The target was a DUF1842 domain-containing protein from Planctomycetia, possibly a single domain of it.

Target sequence: MIKDLEKLLTGAKMTGQFTVTGKADKPPAKEEYTITLAQKIPEGDLWLIKANIKYGNTDKTFPIPLEIKWAGDTPVITLTNLSIPGLGTFSSRVVIYEGRYAGTWQHDKVGGHLFGTIERAEDSKKEEKK

Starting nanobody, numbered sequentially rather than by an antibody scheme: QVQLQESGGGLVQPGGSLTLSCAASGYTSRIIWMGWFRQAPGKENEGVAAIFPLTGFTTYADSVKGRFTISRDNAKDTVYLRMNSLKPEDTAIYYCASDHYPGDGPSLKQYWGQGTQVTVSS

This is the structural model for those sequences.
């Protein structure tokens, strides 16, 4: 399970949408994450996720420490009150199952839901072969 | 294990400048970010600024943007917080902090210095 999840996430592109709680009638906004490395850390349930995040004219890559808990065979990304000076405090719970992700996000006092699909690096190479 | 030691605090008049430094020692590879939090009496900790060594990316709290500058000396594992145009509201204990991921010690951990007092008063 752990090695399979490392292979699934490393090089993966997560594409989807997010909502903002309390923003009445706004459609979900688009989001995209490219995971350059997903690595299990020996202690506990900790993982290091290096993610490239693109929004507006900004292109940023962050090494994000988080936990991944397991509901049976199903991984759940778990982030609780991660505080980075100048960026704020983040919390999230994201379920990953069968090429899809869904969960919650919180940044300081603002939060919402997120959901989308996961494109594996291998699937991209498969398209190139044809 | 990482140790963080702040220096450079003191008493300064409003409008003045001060530079804090934070020297990291011990096992300092794998630092994700180094930065500063501050705590004024009766208030919660506030994140001030951070720098990510791998990319050089910097970020600042809105309350200090344009006045404070964080920088890093890669050769010495030292970060600096240059504080200009200081206001009485900047009075606080400033704590150096870092996050890093494992390679040679107990797992992913946040490390904190002992704090250095900055007082802005006429």
């Amino acid at each position: 399970m752990i090695k399979d999840l490392e292979k699934l996430l490393t090089g993966a592109k997560m594409t989807g949408q997010f909502t903002v709680t309390g923003k009445a009638d706004k459609p979900p906004a688009k989001e995209e994450y490219t995971i350059t490395l997903a690595q299990k850390i020996p202690e506990g349930d900790l993982w290091l996720i290096k993610a490239n995040i693109k929004y507006g004219n900004t292109d940023k890559t962050f090494p994000i420490p988080l936990e991944i808990k397991w509901a049976g065979d199903t991984p759940v990304i778990t982030l609780t009150n991660l505080s980075i000076p100048g960026l704020g405090t983040f919390s999230s719970r994201v379920v990953i199952y069968e090429g899809r992700y869904a969960g919650t996000w919180q940044h300081d006092k603002v939060g919402g839901h997120l959901f989308g699909t996961i494109e594996r690096a291998e699937d991209s190479k498969k398209e190139e072969k044809k | 294990q990482v140790q963080l030691q702040e220096s450079g605090g003191g008493l300064v008049q409003p409008g003045g400048s001060l530079t804090l430094s934070c020297a990291a020692s011990g096992y300092t590879s794998r630092i994700i970010w180094m930065g500063w939090f501050r705590q004024a009496p009766g208030k919660e900790n506030e994140g001030v600024a951070a720098i990510f060594p791998l990319t050089g990316f910097t970020t600042y709290a809105d309350s200090v943007k344009g006045r404070f500058t964080i920088s890093r000396d890669n050769a010495k594992d030292t970060v600096y917080l240059r504080m200009n145009s200081l206001k009485p509201e900047d009075t606080a204990i400033y704590y150096c902090a870092s996050d890093h991921y494992p390679g040679d010690g107990p797992s992913l951990k946040q490390y904190w210095g002992q704090g250095t007092q900055v007082t802005v008063s006429s």

All structures here were computed, and every verdict on binding comes from a predicted interface score, not a measurement.

## Candidate 1: Gln110

The first mutation put glutamate in place of Gln110, a residue in the binder's CDR3 that only grazed the target's Ser83. The candidate was inferior by the score to the starting design, which remained the reference. No reliable pose emerged. The shape hardly changed, so the added negative charge may have been the problem.

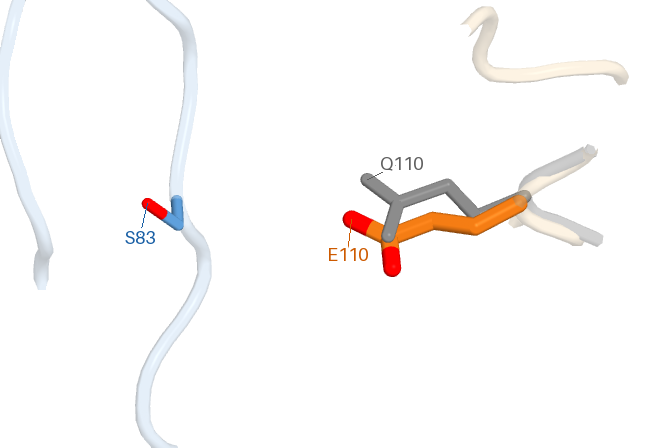
Glutamate in place of Gln110 near target Ser83, overlaid on the earlier pose, with the old side chain gray, the new one orange and target residues blue. In every panel, a dashed line is a polar contact in that particular model; the text follows the consensus of the predictions, so the two can differ.

## Candidate 2: Phe52

Next came glycine in place of Phe52, whose ring in CDR2 lay against the target's Ile84. This was predicted to bind more weakly, and the reference stood. Its position on the target was uncertain. Glycine has no side chain, so a hydrophobic contact was probably lost outright.

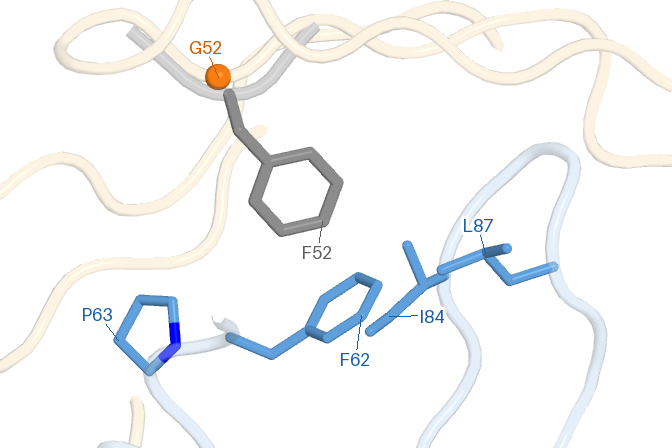
Glycine in place of Phe52, overlaid on the earlier pose, with target Phe62, Pro63, Ile84 and Leu87.

## Candidate 3: Ile32

In CDR1, proline went in place of Ile32, which rested on the target's Pro65. A weaker binder was expected, so the mutation was dropped. The complex could not be modelled with confidence. Proline is shorter and restricts the backbone, and either property might have spoiled the fit.

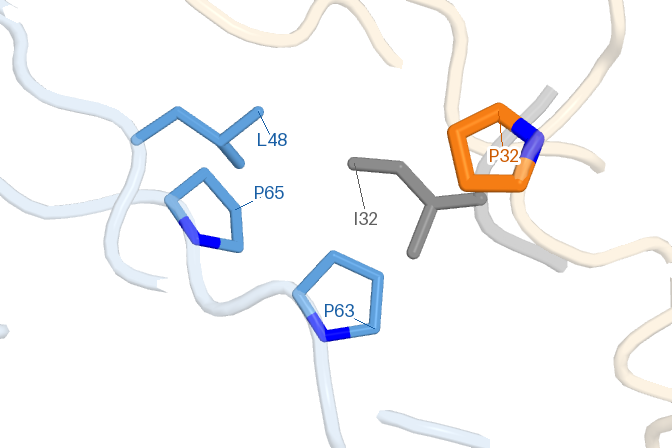
Proline in place of Ile32, overlaid on the earlier pose, with target Leu48, Pro63 and Pro65.

## Candidate 4: Phe52

This candidate had histidine in place of Phe52, the binder's contact with target Ile84. It was far inferior by the score and was set aside. Again there was no trustworthy pose. Histidine keeps an aromatic ring, but a smaller and more polar one, suggesting that this site needed a nonpolar surface and not just any ring.

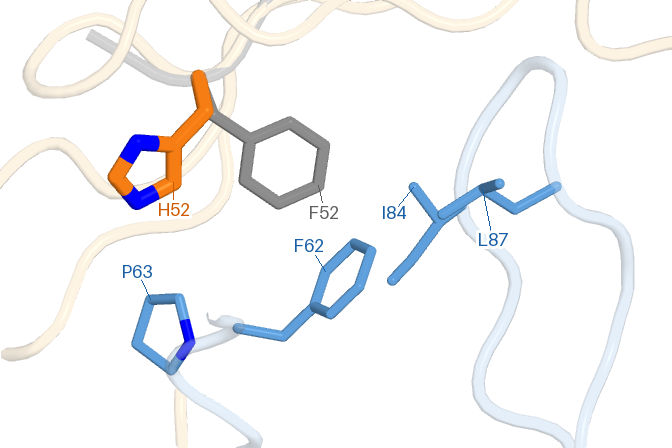
Histidine in place of Phe52, overlaid on the earlier pose, with target Phe62, Pro63, Ile84 and Leu87.

## Candidate 5: Ser107

Asparagine was tried in place of Ser107, a CDR3 residue with no consistent contact with the target. The prediction was for weaker binding, leaving the reference unchanged. The candidate found no well-defined binding position, and the contacts did not explain why.

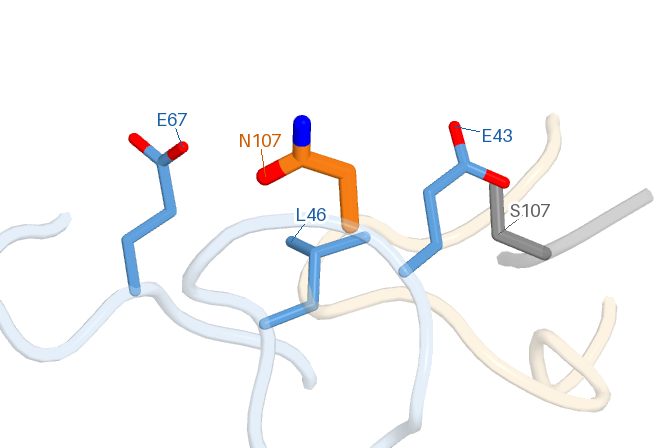
Asparagine in place of Ser107, overlaid on the earlier pose, with target Glu43, Leu46 and Glu67.

## Candidate 6: Trp33

Here CDR1 carried tyrosine in place of Trp33, which covered the target's Ile84 and Pro85. The result was expected to be a weaker binder and was not kept. Its docking was too uncertain to interpret, but tyrosine's single ring may have covered this nonpolar patch less well than tryptophan's fused rings.

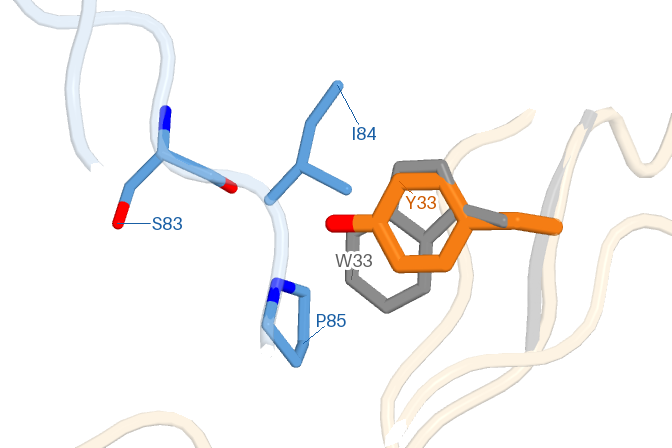
Tyrosine in place of Trp33, overlaid on the earlier pose, with target Ser83, Ile84 and Pro85.

## Candidate 7: Tyr101

Glutamate went in place of Tyr101, a CDR3 residue that had no stable hold on the target in the starting design. By the score this was inferior, so tyrosine stayed. No dependable pose was obtained. With no established contact to lose, the cause was unclear, though both the missing ring and the new charge were possibilities.

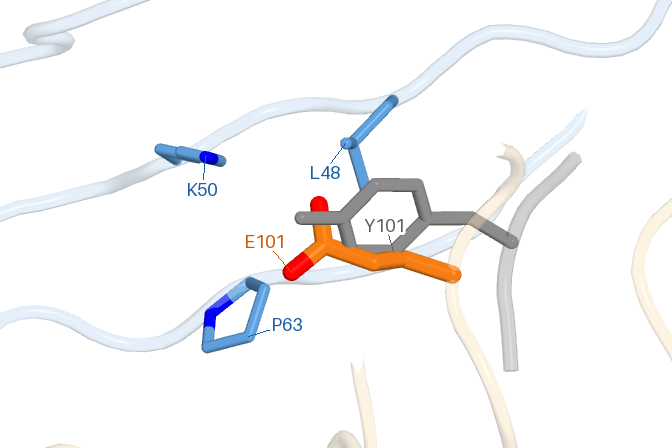
Glutamate in place of Tyr101, with target Leu48, Lys50 and Pro63.

## Candidate 8: Phe52

The next mutation was alanine in place of Phe52, the binder ring next to target Ile84. This candidate was predicted to bind more weakly, and the starting design remained the reference. Its placement was unresolved. Together with glycine and histidine, it suggested that position 52 needed both bulk and hydrophobicity.

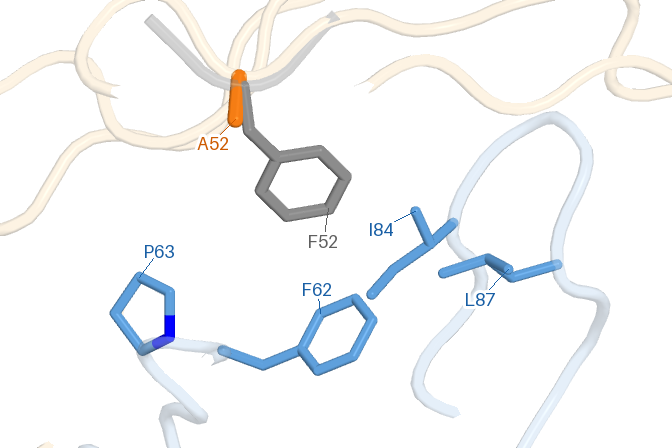
Alanine in place of Phe52, overlaid on the earlier pose, with target Phe62, Pro63, Ile84 and Leu87.

## Candidate 9: Gly103

Serine was put in place of Gly103, a CDR3 residue that made no lasting contact with the target. The candidate was predicted to bind more tightly and became the reference. Ser103 just brushed the target's Glu43, which seemed too little to explain the gain. Serine allows fewer backbone conformations than glycine, so it may have steadied the loop.

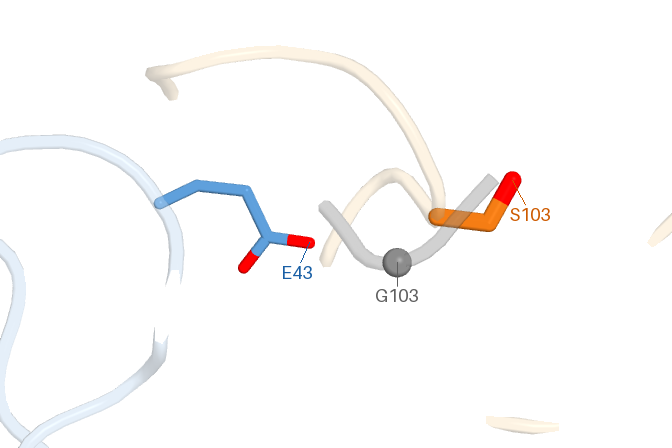
Serine in place of Gly103 near target Glu43, with the old binder overlaid on the new pose.

## Candidate 10: Gly105

Further along CDR3, serine went in place of Gly105, which had no regular partner on the target. This one was expected to be a weaker binder than the reference and was discarded. Ser105 made no consistent contact either, so the interface offered no explanation. The loop may have needed a bend here that glycine makes more easily.

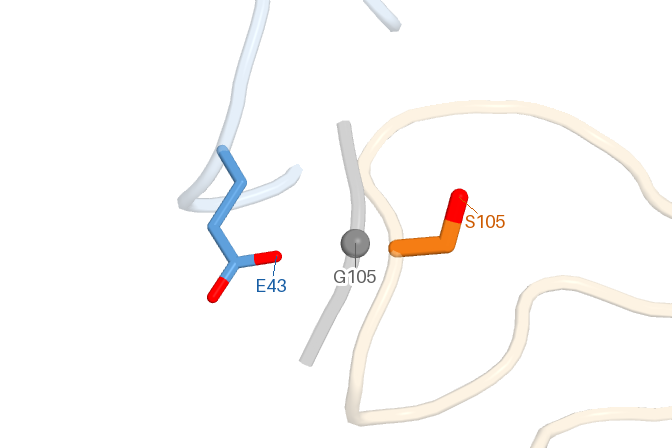
Serine in place of Gly105, with target Glu43.

## Candidate 11: Asp99

This candidate carried leucine in place of Asp99, a CDR3 residue in glancing contact with the target's Leu82. It was predicted to bind far more tightly and took over as the reference.

Leu99 itself still only grazed target Leu82, and the new contacts appeared elsewhere. The binder's Arg30 settled against target Ile41 and Glu43, while its Tyr101 formed a hydrogen bond to target Glu67. The benefit was therefore probably indirect. Removing a negative charge near a hydrophobic residue may have helped CDR3 seat itself, and may also have eased the approach to those glutamates.

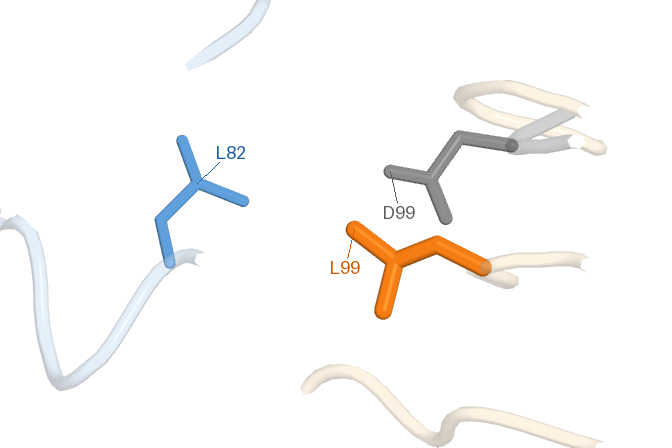
Leucine in place of Asp99, beside target Leu82.

## Candidate 12: Leu108

Phenylalanine went in place of Leu108, another CDR3 residue that only skimmed target Leu82. The candidate was inferior by the score, so the reference kept its leucine.

The new ring lay against target Leu46 and Pro65. The binder's Tyr101 also reached target Ile41, and its Pro102 met target Leu46. However, Tyr101 came away from target Glu43 and Gly44, and the binder's Thr59 lost a hydrogen bond to the backbone of target Pro85. Fitting in the larger ring seemed to cost more elsewhere than it gained locally.

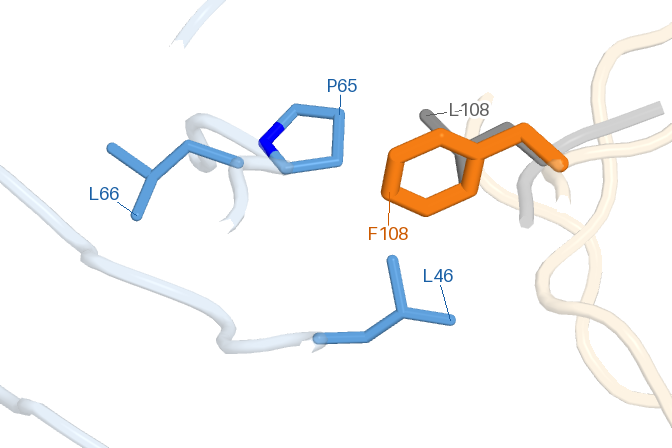
Phenylalanine in place of Leu108, with target Leu46, Pro65 and Leu66 and the old binder overlaid on the new pose.

## Candidate 13: Pro53, Ser107 and Leu108

Three mutations came together: alanine in place of Pro53 in CDR2, glycine in place of Ser107, and phenylalanine in place of Leu108. Of the old residues, only Leu108 touched the target, lightly, at Leu82. The combination was expected to be a stronger binder, and all three mutations passed into the new reference.

Phe108 now nestled among target Leu46, Pro65, Leu66 and Leu82. Gly107 grazed target Glu67, and Ala53 made no persistent contact. The binder's Tyr101 again left target Gly44 but kept Glu43, and the hydrogen bond from binder Thr59 survived.

Since Phe108 alone had lowered the score, one or both companion mutations evidently mattered. A flexible glycine next door could have let the ring settle into the hydrophobic patch, but its effect was not separated from that of Ala53.

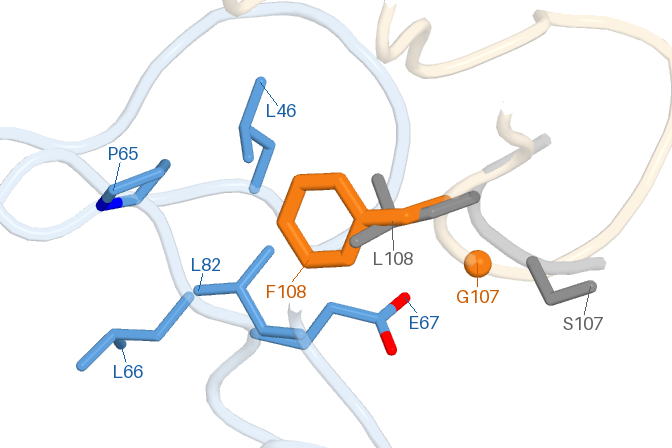
Phenylalanine in place of Leu108 and glycine in place of Ser107, with target Leu46, Pro65, Leu66, Glu67 and Leu82.

## Candidate 14: Tyr101

Leucine was tried in place of Tyr101. By now this binder tyrosine lay against target Glu43, Leu46 and Glu67, with hydrogen bonds to Glu67 and the backbone of Asp45. Far weaker binding was predicted, and the reference held.

Leu101 made contact with target Ile41 and Leu46, but the hydrogen bonds were gone, and the binder's Arg30 no longer pressed against target Glu43. This partly polar site appeared to need both a ring for packing and a hydroxyl for hydrogen bonding.

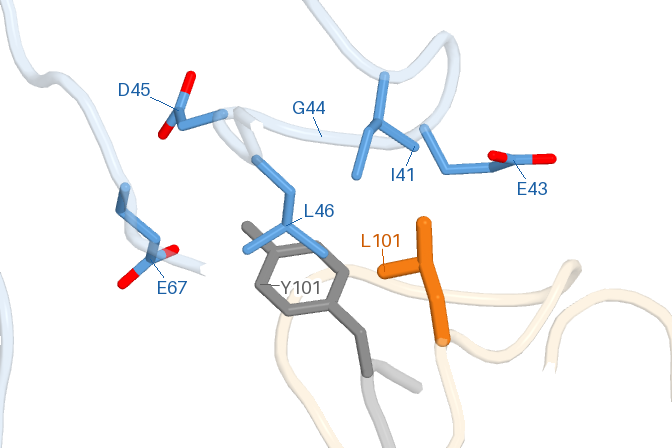
Leucine in place of Tyr101, with target Ile41, Glu43, Gly44, Asp45, Leu46 and Glu67.

## Candidate 15: Arg30, Trp33 and Phe57

This candidate combined histidine in place of Arg30 and tyrosine in place of Trp33, both in CDR1, with tryptophan in place of Phe57 in CDR2. Arg30 had lain against target Ile41 and Glu43, forming a salt bridge with the latter. Trp33 had covered target Ser83 and Pro85 and hydrogen-bonded to the Ser83 backbone, while Phe57 had rested on target Phe62 and Pro63. The set was far inferior by the score, and none of it was kept.

His30 hydrogen-bonded to target Glu43 but lacked the salt bridge and the Ile41 contact. Tyr33 and Trp57 kept their predecessors' partners and added target Ile84 and Leu87, respectively. The lost salt bridge was a plausible cause, but Tyr33 had also scored poorly alone, so no single mutation could be blamed.

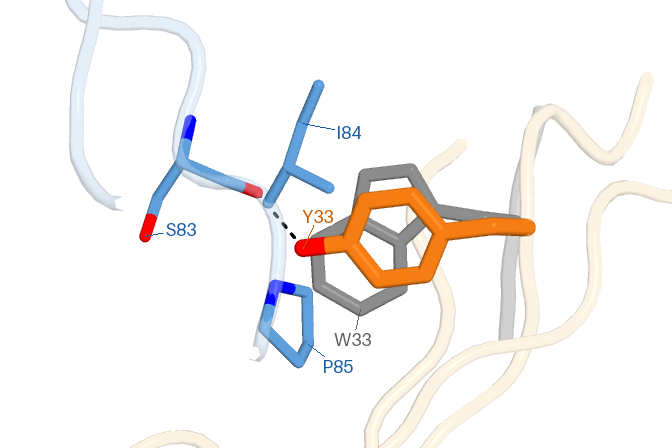
Tyrosine in place of Trp33, with target Ser83, Ile84 and Pro85.

## Candidate 16: Ala50, Tyr101 and Phe108

Here the binder had tryptophan in place of Ala50, arginine in place of Tyr101, and tryptophan in place of Phe108. Ala50, in CDR2, had sat against target Pro85. Tyr101 had engaged target Glu43, Asp45, Leu46 and Glu67, and Phe108 had occupied the patch around target Leu46 and Leu82. The candidate was expected to be a far weaker binder and did not replace the reference.

No credible pose remained. The tryptophans may have crowded their sites, and arginine may have been a poor stand-in for tyrosine despite the acidic neighbors. These effects could not be told apart.

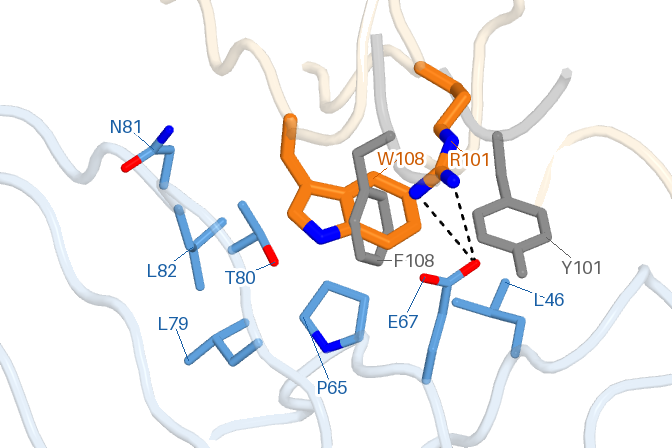
Tryptophan in place of Phe108 and arginine in place of Tyr101, with target Leu46, Pro65, Glu67, Leu79, Thr80, Asn81 and Leu82.

## The final design

Candidate 13 was the best overall, carrying Ala53, Leu99, Ser103, Gly107 and Phe108. It was predicted to bind far more tightly than the starting nanobody, and its interface was modelled with confidence.

Final sequence: QVQLQESGGGLVQPGGSLTLSCAASGYTSRIIWMGWFRQAPGKENEGVAAIFALTGFTTYADSVKGRFTISRDNAKDTVYLRMNSLKPEDTAIYYCASLHYPSDGPGFKQYWGQGTQVTVSS

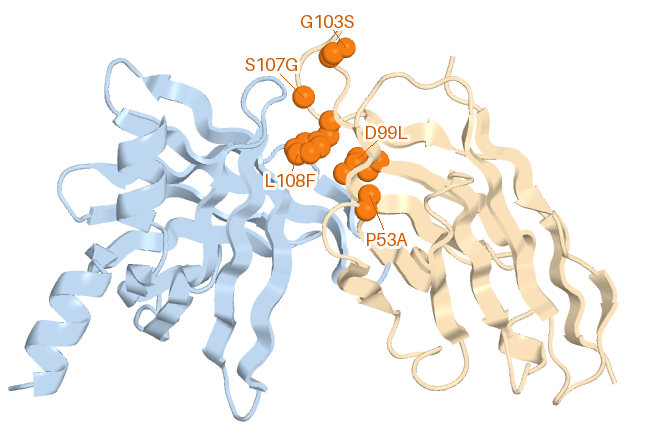
The final complex, with the target pale blue, the binder pale orange and the side chains that differ from the start as orange spheres.

## What this target wants

The predictions favored large nonpolar side chains over the target's hydrophobic strands and the adjoining Pro85 loop. On the binder, that meant Phe52 against target Pro65 and Ile84, Trp33 over target Ser83 and Pro85, and Ile32 on target Pro65. Phe108 suited the patch formed by target Leu46, Pro65, Leu66 and Leu82, but was favored only in the company of Ala53 and Gly107. Binder Phe37, Ala50, Thr55, Phe57 and Thr59 completed this surface, though none was tested alone.

At the target's acidic edge, the models favored binder Tyr101, hydrogen-bonded to target Glu67 and the Asp45 backbone, with binder Arg30 pairing with target Glu43. Within CDR3, they preferred leucine at 99, serine at 103 and glycine at 105, probably through indirect effects on the loop.

The predictions argued against negative charge at binder positions 99, 101 and 110, small or polar residues at 52, proline at 32, and giving up Trp33 or Tyr101. They also argued against extra bulk whose new contacts came at the expense of existing hydrogen bonds and packing.